# Recognition of acyl carrier protein by a minibinder

Target, acyl carrier protein: MSTGTTSEATPGTASPASPVSPAEIRAFVLAALREMNYDTSEVDDDTPLGPAGADLESLALAELGVRVEERFGVRFEDDEAEQLGTMTVGGFGAAVAARLRAAAAGGPA

Starting binder: PRSERRRFRRRLRRALYQFIRRQLGAPLLEPPPGPPGPPPPDLFRAILRRRLLRYLRLAMALFAPYFPDLPEEIEEIKDEFLDLIDRQ

The predicted pose of the binder on its target:
């Protein structure tokens, strides 16, 4: 039973990195797109984020990146940001989850 | 060509204006707690500046391969919108 998560709930952001799933990141992305007035009813994991899929309206992608960086404590380097324009929604969620997992593995939990 | 660059510039400015408007119309990331008072306008502006700069950095990274002159365009727009934020 994995309910024995030690006293991780309280001390701000120093707690052990819980695994933020790609599904949680995807849900945040869809909510952010809706807040930016995008229709997400046709958006699925295969929907491209960048200009090939979201046209020039993918300027919301830049705002999405800001929201993701702030929500999940990640920072996209410039070469990583270039790759965001070629990702799908599902690929983006997996990439952010992998970064969070790598950060947890490299640091104390 | 030039017409696509002009169209992109117009879309970028519209997107930035709407981005700023959303930040001005929404509570801060965290609404000011407690009773009404003059909350810190400097904190509000600092948050808006940080978000603007992050937004423009990501936009530059996303679109620079398509528009070689984009960094110059973004610098001009950045100064304009930083001034707008400072007046808020």
């Amino acid at each position: 039973m994995s309910t024995g998560t030690t006293s991780e709930a309280t001390p701000g952001t120093a707690s052990p990195a819980s695994p933020v799933s790609p599904a949680e990141i995807r849900a945040f992305v869809l909510a952010a797109l809706r807040e930016m007035n995008y229709d997400t009813s046709e958006v699925d994991d295969d929907t491209p984020l960048g200009p090939a899929g979201a046209d020039l309206e993918s300027l919301a992608l830049a705002e999405l990146g800001v929201r993701v960086e702030e929500r999940f404590g990640v920072r996209f380097e410039d070469d990583e940001a270039e790759q965001l324009g070629t990702m799908t929604v599902g690929g983006f969620g997996a990439a952010v989850a992998a970064r969070l997992r790598a950060a947890a593995a490299g640091g104390p939990a | 060509p030039r017409s696509e660059r002009r169209r992109f510039r117009r879309r970028l400015r519209r997107a930035l204006y709407q981005f700023i408007r959303r930040q001005l119309g929404a509570p801060l990331l965290e609404p000011p707690p407690g009773p009404p008072g003059p909350p810190p306008p400097d904190l509000f502006r600092a948050i808006l500046r940080r978000r603007l700069l992050r937004y423009l950095r990501l936009a530059m990274a996303l679109f620079a391969p398509y528009f070689p002159d984009l960094p110059e365009e973004i610098e001009e727009i950045k100064d304009e919108f930083l001034d707008l934020i400072d007046r808020q």

All structures and binding effects described here are computational predictions, and none comes from experiment.

## The helices facing the target's Glu63 and Glu70

Round 1 changes the binder by F19H, R22Y, R51V and Y55H. Phe19 and Tyr55 rest against the target's Glu63, with Tyr55 also reaching Ala62. Arg22 lies against the target's Met36 and pairs with Glu63, and Arg51 pairs with its Glu70. Given these changes, the model expects greatly diminished binding relative to the starting design, which remains the current lead. No reliable complex emerges, perhaps because two salt bridges disappear while two rings become more polar.

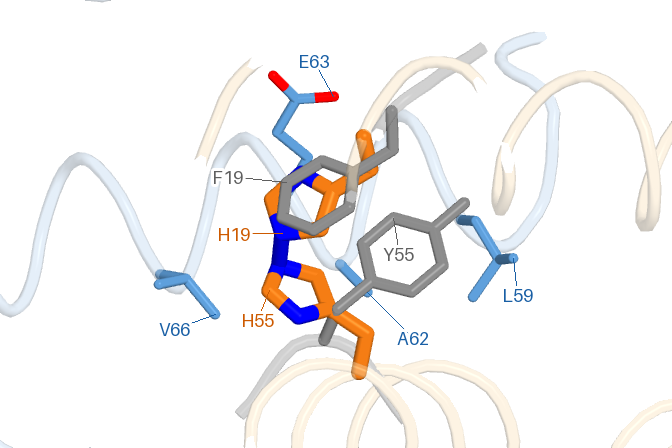
Y55H and F19H beside the target's Leu59, Ala62, Glu63 and Val66, with old side chains gray, new ones orange and target residues blue. Throughout, dashed lines are the polar contacts of just the one model drawn; the discussion ignores those that don't recur across predictions.

Round 2 introduces F8R, R51M, R54Y and A59I. The binder's Phe8 contacts the target's Leu59, its Arg51 and Arg54 pair with Glu70 and Glu69, and its Ala59 grazes Ala62. With this set included, the binder is predicted to fall far behind the current lead. Its placement is uncertain, but neutral replacements cannot balance the target's glutamates as the arginines do.

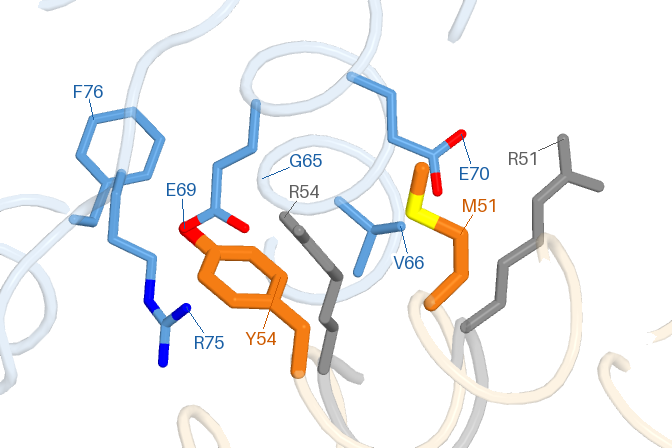
R54Y and R51M overlaid on the earlier pose, near the target's Glu69, Glu70 and Arg75.

Round 3 combines P1S, R11D, P31A and Y66Q. The binder's prolines have no lasting target contact, Arg11 brushes the target's Asp55, Leu56, Glu57 and Leu59, and Tyr66 brushes its Pro51. This variant's computed binding is on par with the current lead, which is kept. Asp11 only skims Leu59 and the other new residues stay clear, while the binder's Arg54 and Arg57 gain salt bridges to Glu70 and Glu69. The changed positions seem peripheral in this design.

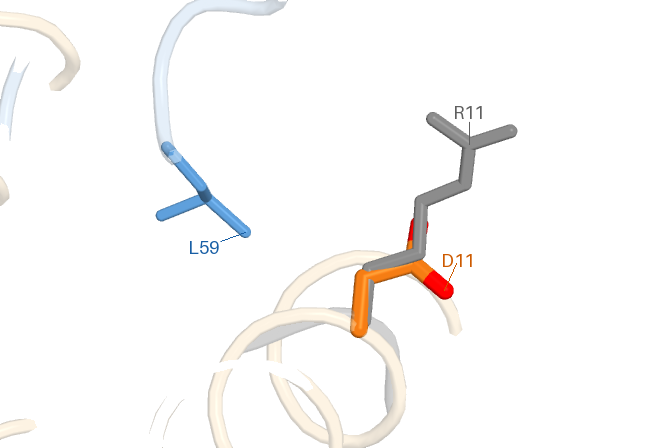
R11D near the target's Leu59, with the old binder overlaid on the new pose.

Round 4 makes R22Q, R51E, Y55L and L58M. The binder's Arg22 and Arg51 pair with the target's Glu63 and Glu70, Tyr55 covers its Ala62 and Glu63, and Leu58 sits on its Ala62, Gly65 and Val66. The modelled interface is much less stable afterward, with no dependable arrangement. One plausible cause is that Glu51 brings negative charge to a position facing a target glutamate.

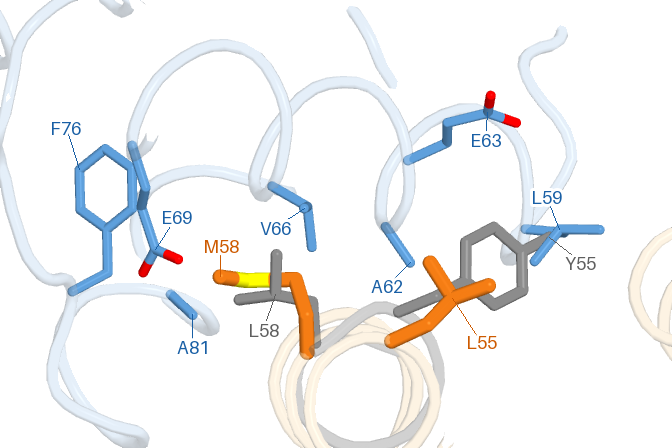
L58M and Y55L near the target's Ala62, Glu63, Val66 and Phe76.

## The surface around the target's Leu59 and Ala62

Round 5 pairs L62E with F63L. The binder's Leu62 nestles against the target's Leu61, Ala62 and Leu84, and Phe63 against its Ser58 and Leu59. With these changes, predicted binding comes out far weaker than for the current lead. The model cannot place the binder confidently. Burying a carboxylate among nonpolar groups is costly, though the lost ring may also matter.

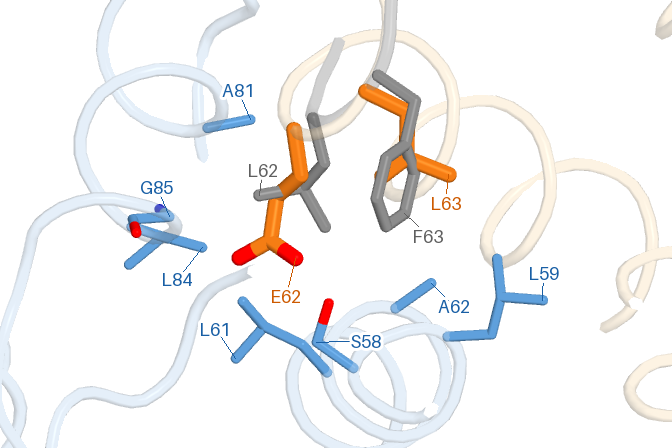
L62E and F63L overlaid on the earlier pose, near the target's Leu59, Leu61, Ala62 and Leu84.

Round 6 brings R11K, A15S, R22E and Y55A. The binder's Arg11 skims the target around Glu57, Ala15 touches Leu59, and Arg22 and Tyr55 both meet Glu63. Predicted binding deteriorates sharply, and the docking geometry is unresolved. Glu22 may repel its former partner, and Ala55 would leave a gap where the ring sits.

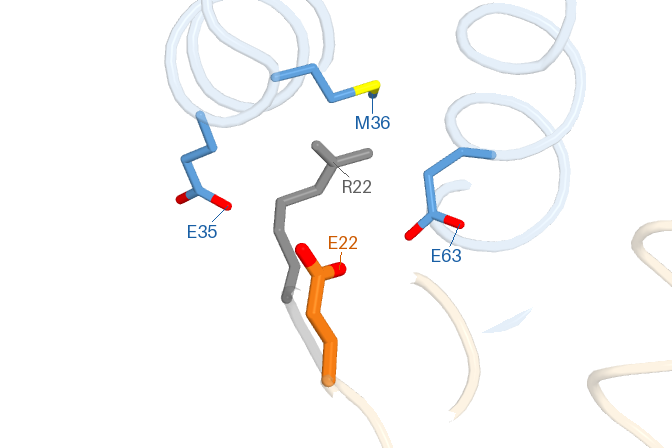
R22E near the target's Glu35, Met36 and Glu63.

Round 7 tests F19I, L29Y, R50W and Y55N. The binder's Phe19 and Tyr55 lie against the target's Glu63, Leu29 grazes its Glu70, and Arg50 has no persistent partner. Given this combination, the model expects much poorer binding and offers no trustworthy complex. Removing both rings from the area around Glu63 is a possible cause, though neither loss is tested alone.

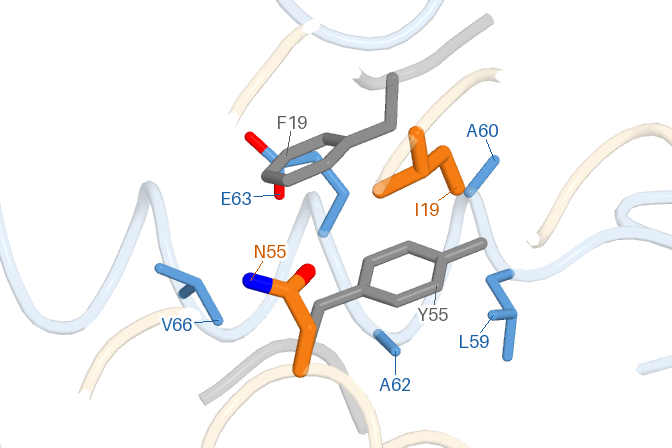
Y55N and F19I near the target's Leu59, Ala62, Glu63 and Val66.

Round 8 applies F8A and R57M. The binder's Phe8 touches the target's Leu59, and Arg57 lies near the like-charged Arg75. As long as both changes are present, the binder is expected to underperform the current lead. No clear binding mode appears. Any relief of repulsion may be outweighed by the loss of Phe8's nonpolar surface.

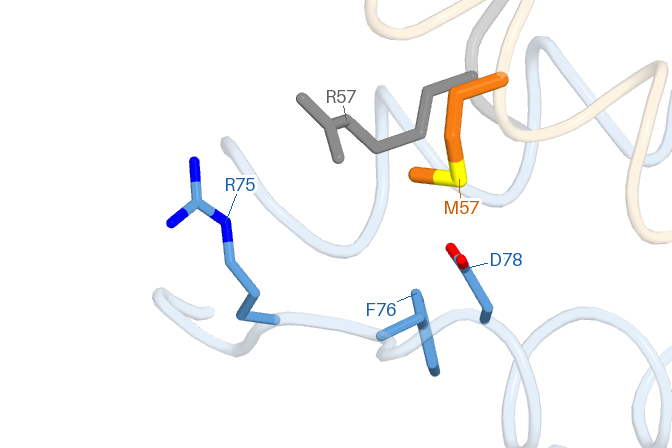
R57M near the target's Arg75, Phe76 and Asp78.

Round 9 joins L12K and L62F. The binder's Leu12 contacts the target's Leu59, and Leu62 meets its Leu61, Ala62 and Leu84. This variant's computed binding is far weaker than the current lead's, and its position is ill defined. Lysine puts charge at a greasy contact, and phenylalanine may be too bulky for leucine's place.

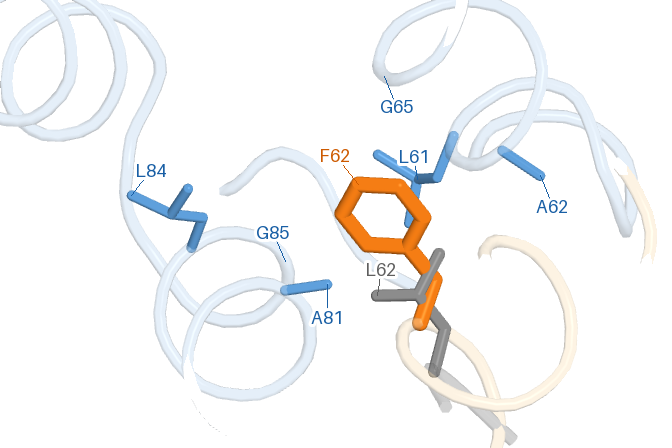
L62F near the target's Leu61, Ala62 and Leu84.

Round 10 makes R11W and F19M. The binder's Arg11 lightly touches the target from Asp55 to Leu59, and Phe19 leans on its Glu63. The resulting interface is predicted to be much less stable, without a credible pose. Position 11 accepted aspartate in round 3, which casts suspicion on the flexible methionine, although a bulky tryptophan could also interfere.

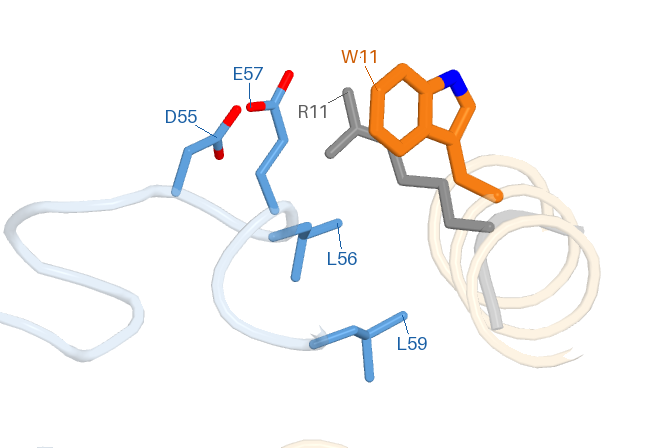
R11W overlaid on the earlier pose, near the target's Asp55, Leu56, Glu57 and Leu59.

## Helix 2 near the target's Phe76 and Ala81

Round 11 makes the single change A61R, where the binder's alanine touches the target's Ala81. With A61R, predicted binding comes out stronger, and the variant becomes the current lead. Arg61 lies along the target's Asp78, Ala81 and Glu82 and forms a salt bridge with Asp78. The binder's Arg54 also comes to rest on Arg75 and hydrogen-bonds to the backbone of Phe76. Arginine's length and charge probably let it reach an acidic patch that alanine leaves unused.

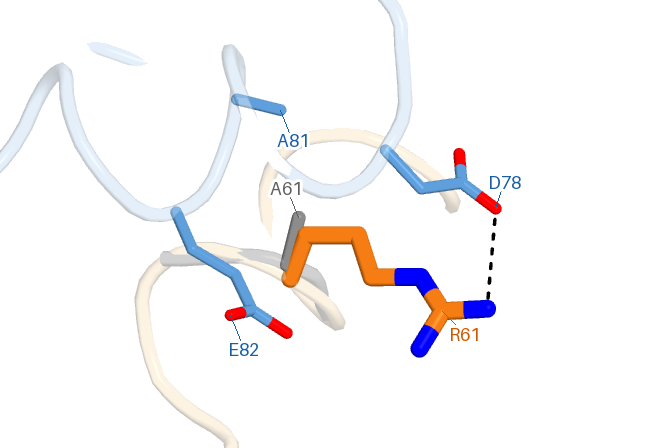
A61R beside the target's Asp78, Ala81 and Glu82.

Round 12 adds P27I and L58F. The binder's Pro27 has no stable contact, while Leu58 sits on the target's Ala62, Gly65 and Val66. Modelled binding improves, and both changes pass into the current lead. Phe58 keeps those neighbors and extends to the target's Glu69, Phe76, Ala81 and Leu84. The ring plausibly fills the room over the small Gly65 and Ala62. Ile27 stays off the target, but an indirect contribution cannot be excluded.

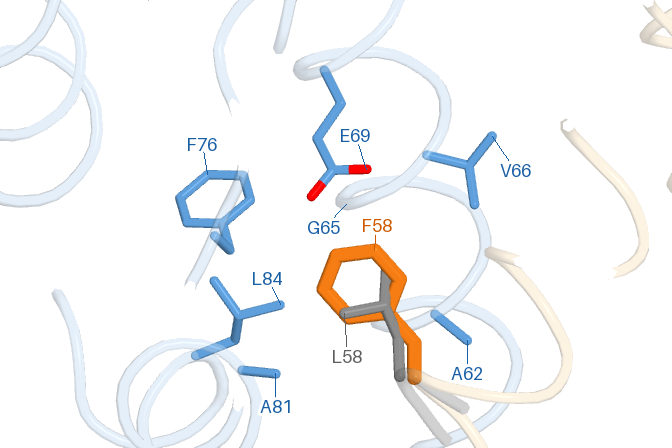
L58F among the target's Ala62, Gly65, Val66, Phe76 and Leu84.

## The binder's loop and the flanking helices

Round 13 tries G34A at a binder loop position with no steady hold on the target. Given G34A, the model expects binding far below the current lead's. Ala34 makes no contact either. The binder's Arg54 loses its hydrogen bond to Phe76 and gains a salt bridge to Glu70, while Leu12 settles on Leu59. These shifts hardly explain so large a drop; the loop may need glycine's backbone freedom.

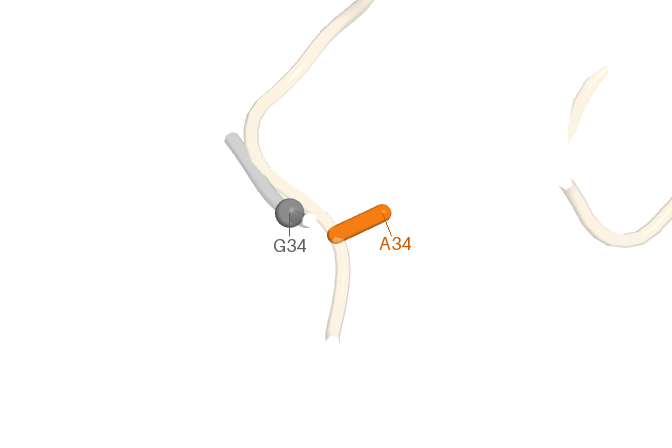
G34A with the old binder overlaid on the new pose and no target residue near enough to draw.

Round 14 combines F19W, E30R, R54Q and L62W. The binder's Phe19 now covers the target's Glu63 and Val66, and Glu30 is free. Arg54 engages the target's Glu69, Arg75 and Phe76, and Leu62 meets its Ser58, Leu61, Ala62 and Glu82. With these changes included, the binder is predicted to trail the current lead badly. No firm pose is found. The tryptophans may crowd their sites, and glutamine cannot keep the salt bridge to Glu69.

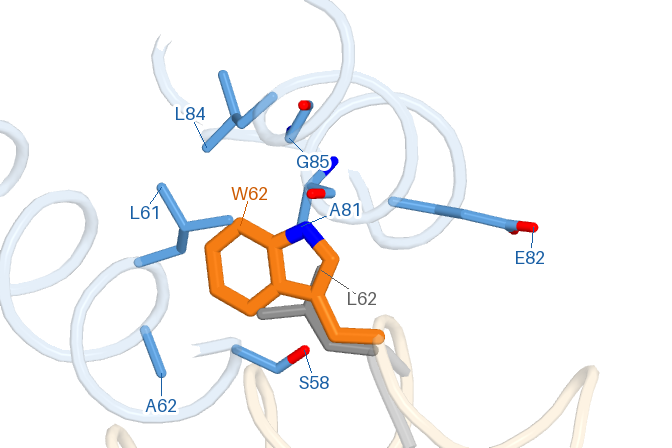
L62W near the target's Ser58, Leu61, Ala62 and Leu84.

Round 15 tests E30I alone, replacing a binder loop glutamate that has no lasting target partner. This variant's computed binding is much weaker than the current lead's. Ile30 also stays away from the target, and the binder's Arg54 again gives up the Phe76 backbone while gaining Glu70. Direct contacts leave the size of the loss unexplained.

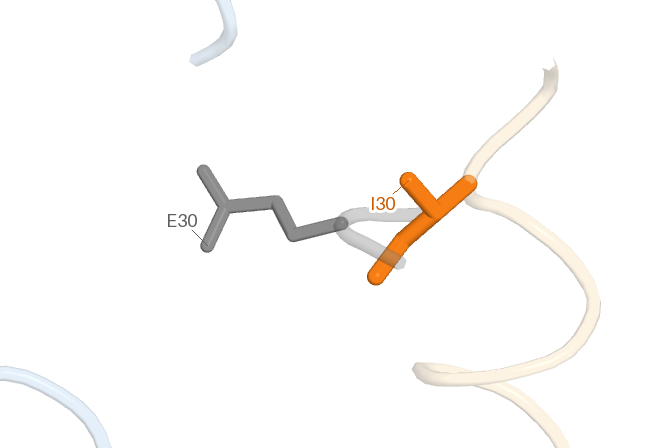
E30I with the old binder overlaid on the new pose and no target residue near enough to draw.

Round 16 introduces L12M, A15F, R50K and R51P. The binder's Leu12 grazes the target's Leu59 and Ala15 sits against it. Arg50 and Arg51 both pair with the target's Glu70, and Arg51 also touches Val66. The modelled interface becomes far less stable and lacks a reliable geometry. Proline probably disrupts helix 2, and phenylalanine may not fit alanine's space.

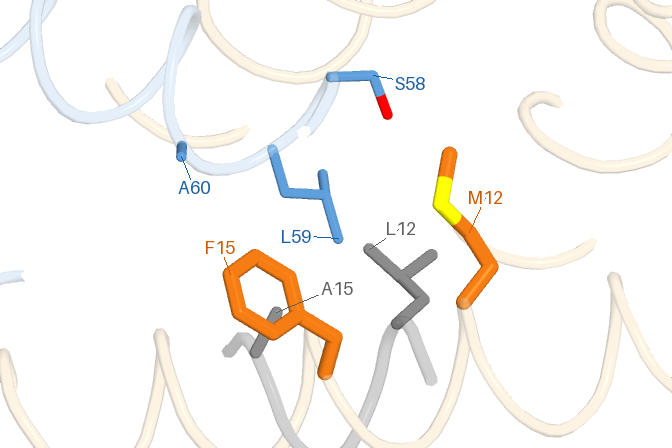
A15F and L12M near the target's Ser58, Leu59 and Ala60.

Round 17 couples L12M with F19R. The binder's Leu12 just reaches the target's Leu59, and Phe19 spans its Glu63 and Val66. With this pair, predicted binding comes out far weaker, and the complex is poorly defined. Although arginine could pair with Glu63, the site may prefer a flat nonpolar ring; Met12's share is unknown.

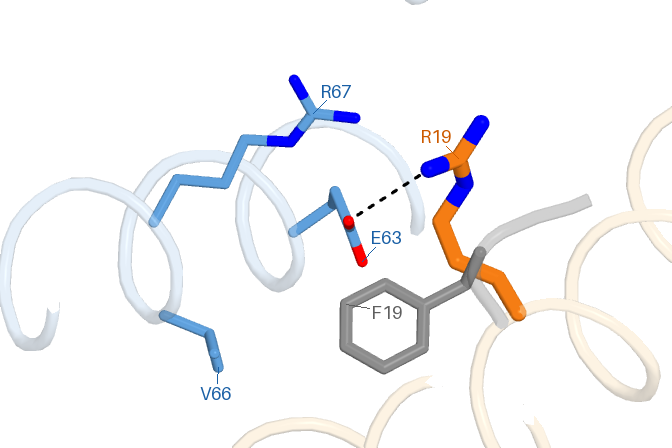
F19R near the target's Glu63, Val66 and Arg67.

## Helix 2 from the target's Leu59 to Glu82

Round 18 makes A26I, L29A, Y55F and M60K. Of the old binder residues, only Tyr55 holds steady contacts, with the target's Leu59, Ala62 and Glu63. Predicted binding improves, and all four changes enter the current lead. Phe55 keeps the same neighbors, Ile26 brushes the target's Arg67, and Ala29 and Lys60 stay clear. The binder's Phe8 gains Leu56 while its Leu62 releases Ser58. Keeping the ring without a hydroxyl may suit this partly nonpolar site, but no change can be credited alone.

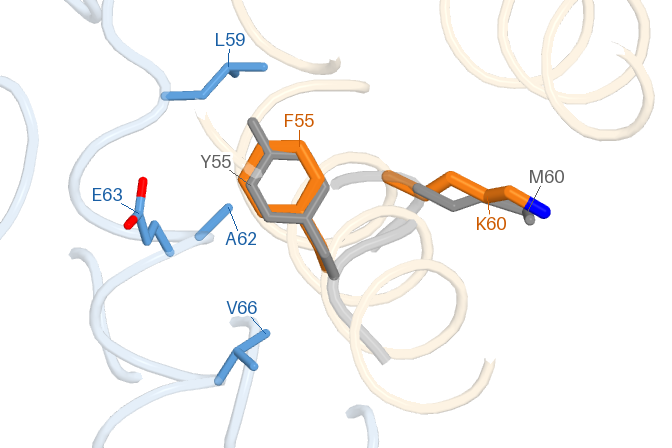
Y55F and M60K, with the target's Leu59, Ala62, Glu63 and Val66.

Round 19 applies R61A and R87A. The binder's Arg61 lies along the target's Asp78, Ala81 and Glu82, now pairing with Glu82, while Arg87 in helix 3 has no regular partner. Given these changes, the model expects diminished binding, so the current lead stands. Ala61 touches only Asp78. Among other shifts, the binder's Phe8 leaves Leu56 and Arg54 loses the Phe76 backbone. Together with round 11, this points to Arg61's reach and charge as the likely loss.

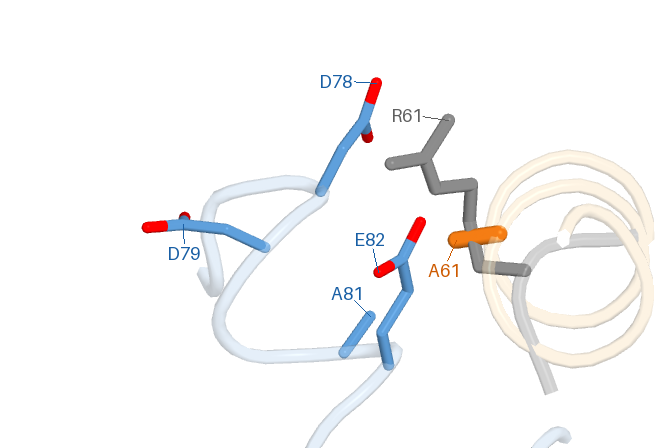
R61A near the target's Asp78, Ala81 and Glu82.

## What the target asks of a binder

The best design is that of round 18, carrying A26I, P27I, L29A, Y55F, L58F, M60K and A61R. It is predicted to bind far better than the starting design, through a confidently modelled interface.

Final binder: PRSERRRFRRRLRRALYQFIRRQLGIILAEPPPGPPGPPPPDLFRAILRRRLLRFLRFAKRLFAPYFPDLPEEIEEIKDEFLDLIDRQ

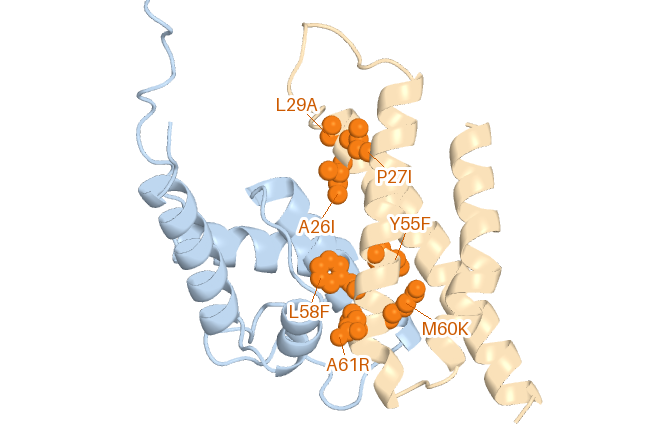
The final complex, with the target pale blue, the binder pale orange and side chains that differ from the start as orange spheres.

The predictions favor a nonpolar center. The binder's Phe58 lies over the target's Gly65 and reaches Phe76 and Leu84, Phe55 and Phe19 flank Glu63, and Leu62 fits against Leu61, Ala62 and Leu84. The small Ala15 and aromatic Phe63 meet the target's Leu59, while Phe8 and Phe67 meet its Leu56.

Around this center, they favor arginines facing the target's acids: binder position 22 at Glu63, 50 and 51 at Glu70, 54 at Glu69, and 57 and 61 by Asp78 and Glu82. Arg61 has the clearest support, since it improves predicted binding by itself.

They disfavor replacing Phe19 or Leu62, losing the six-membered ring at 55, and neutralizing or reversing the charges at 22, 51 and 54, although this evidence comes from combined changes. They also favor keeping the binder's Glu30 and Gly34, where single changes are predicted to cost a great deal despite no steady contact with the target.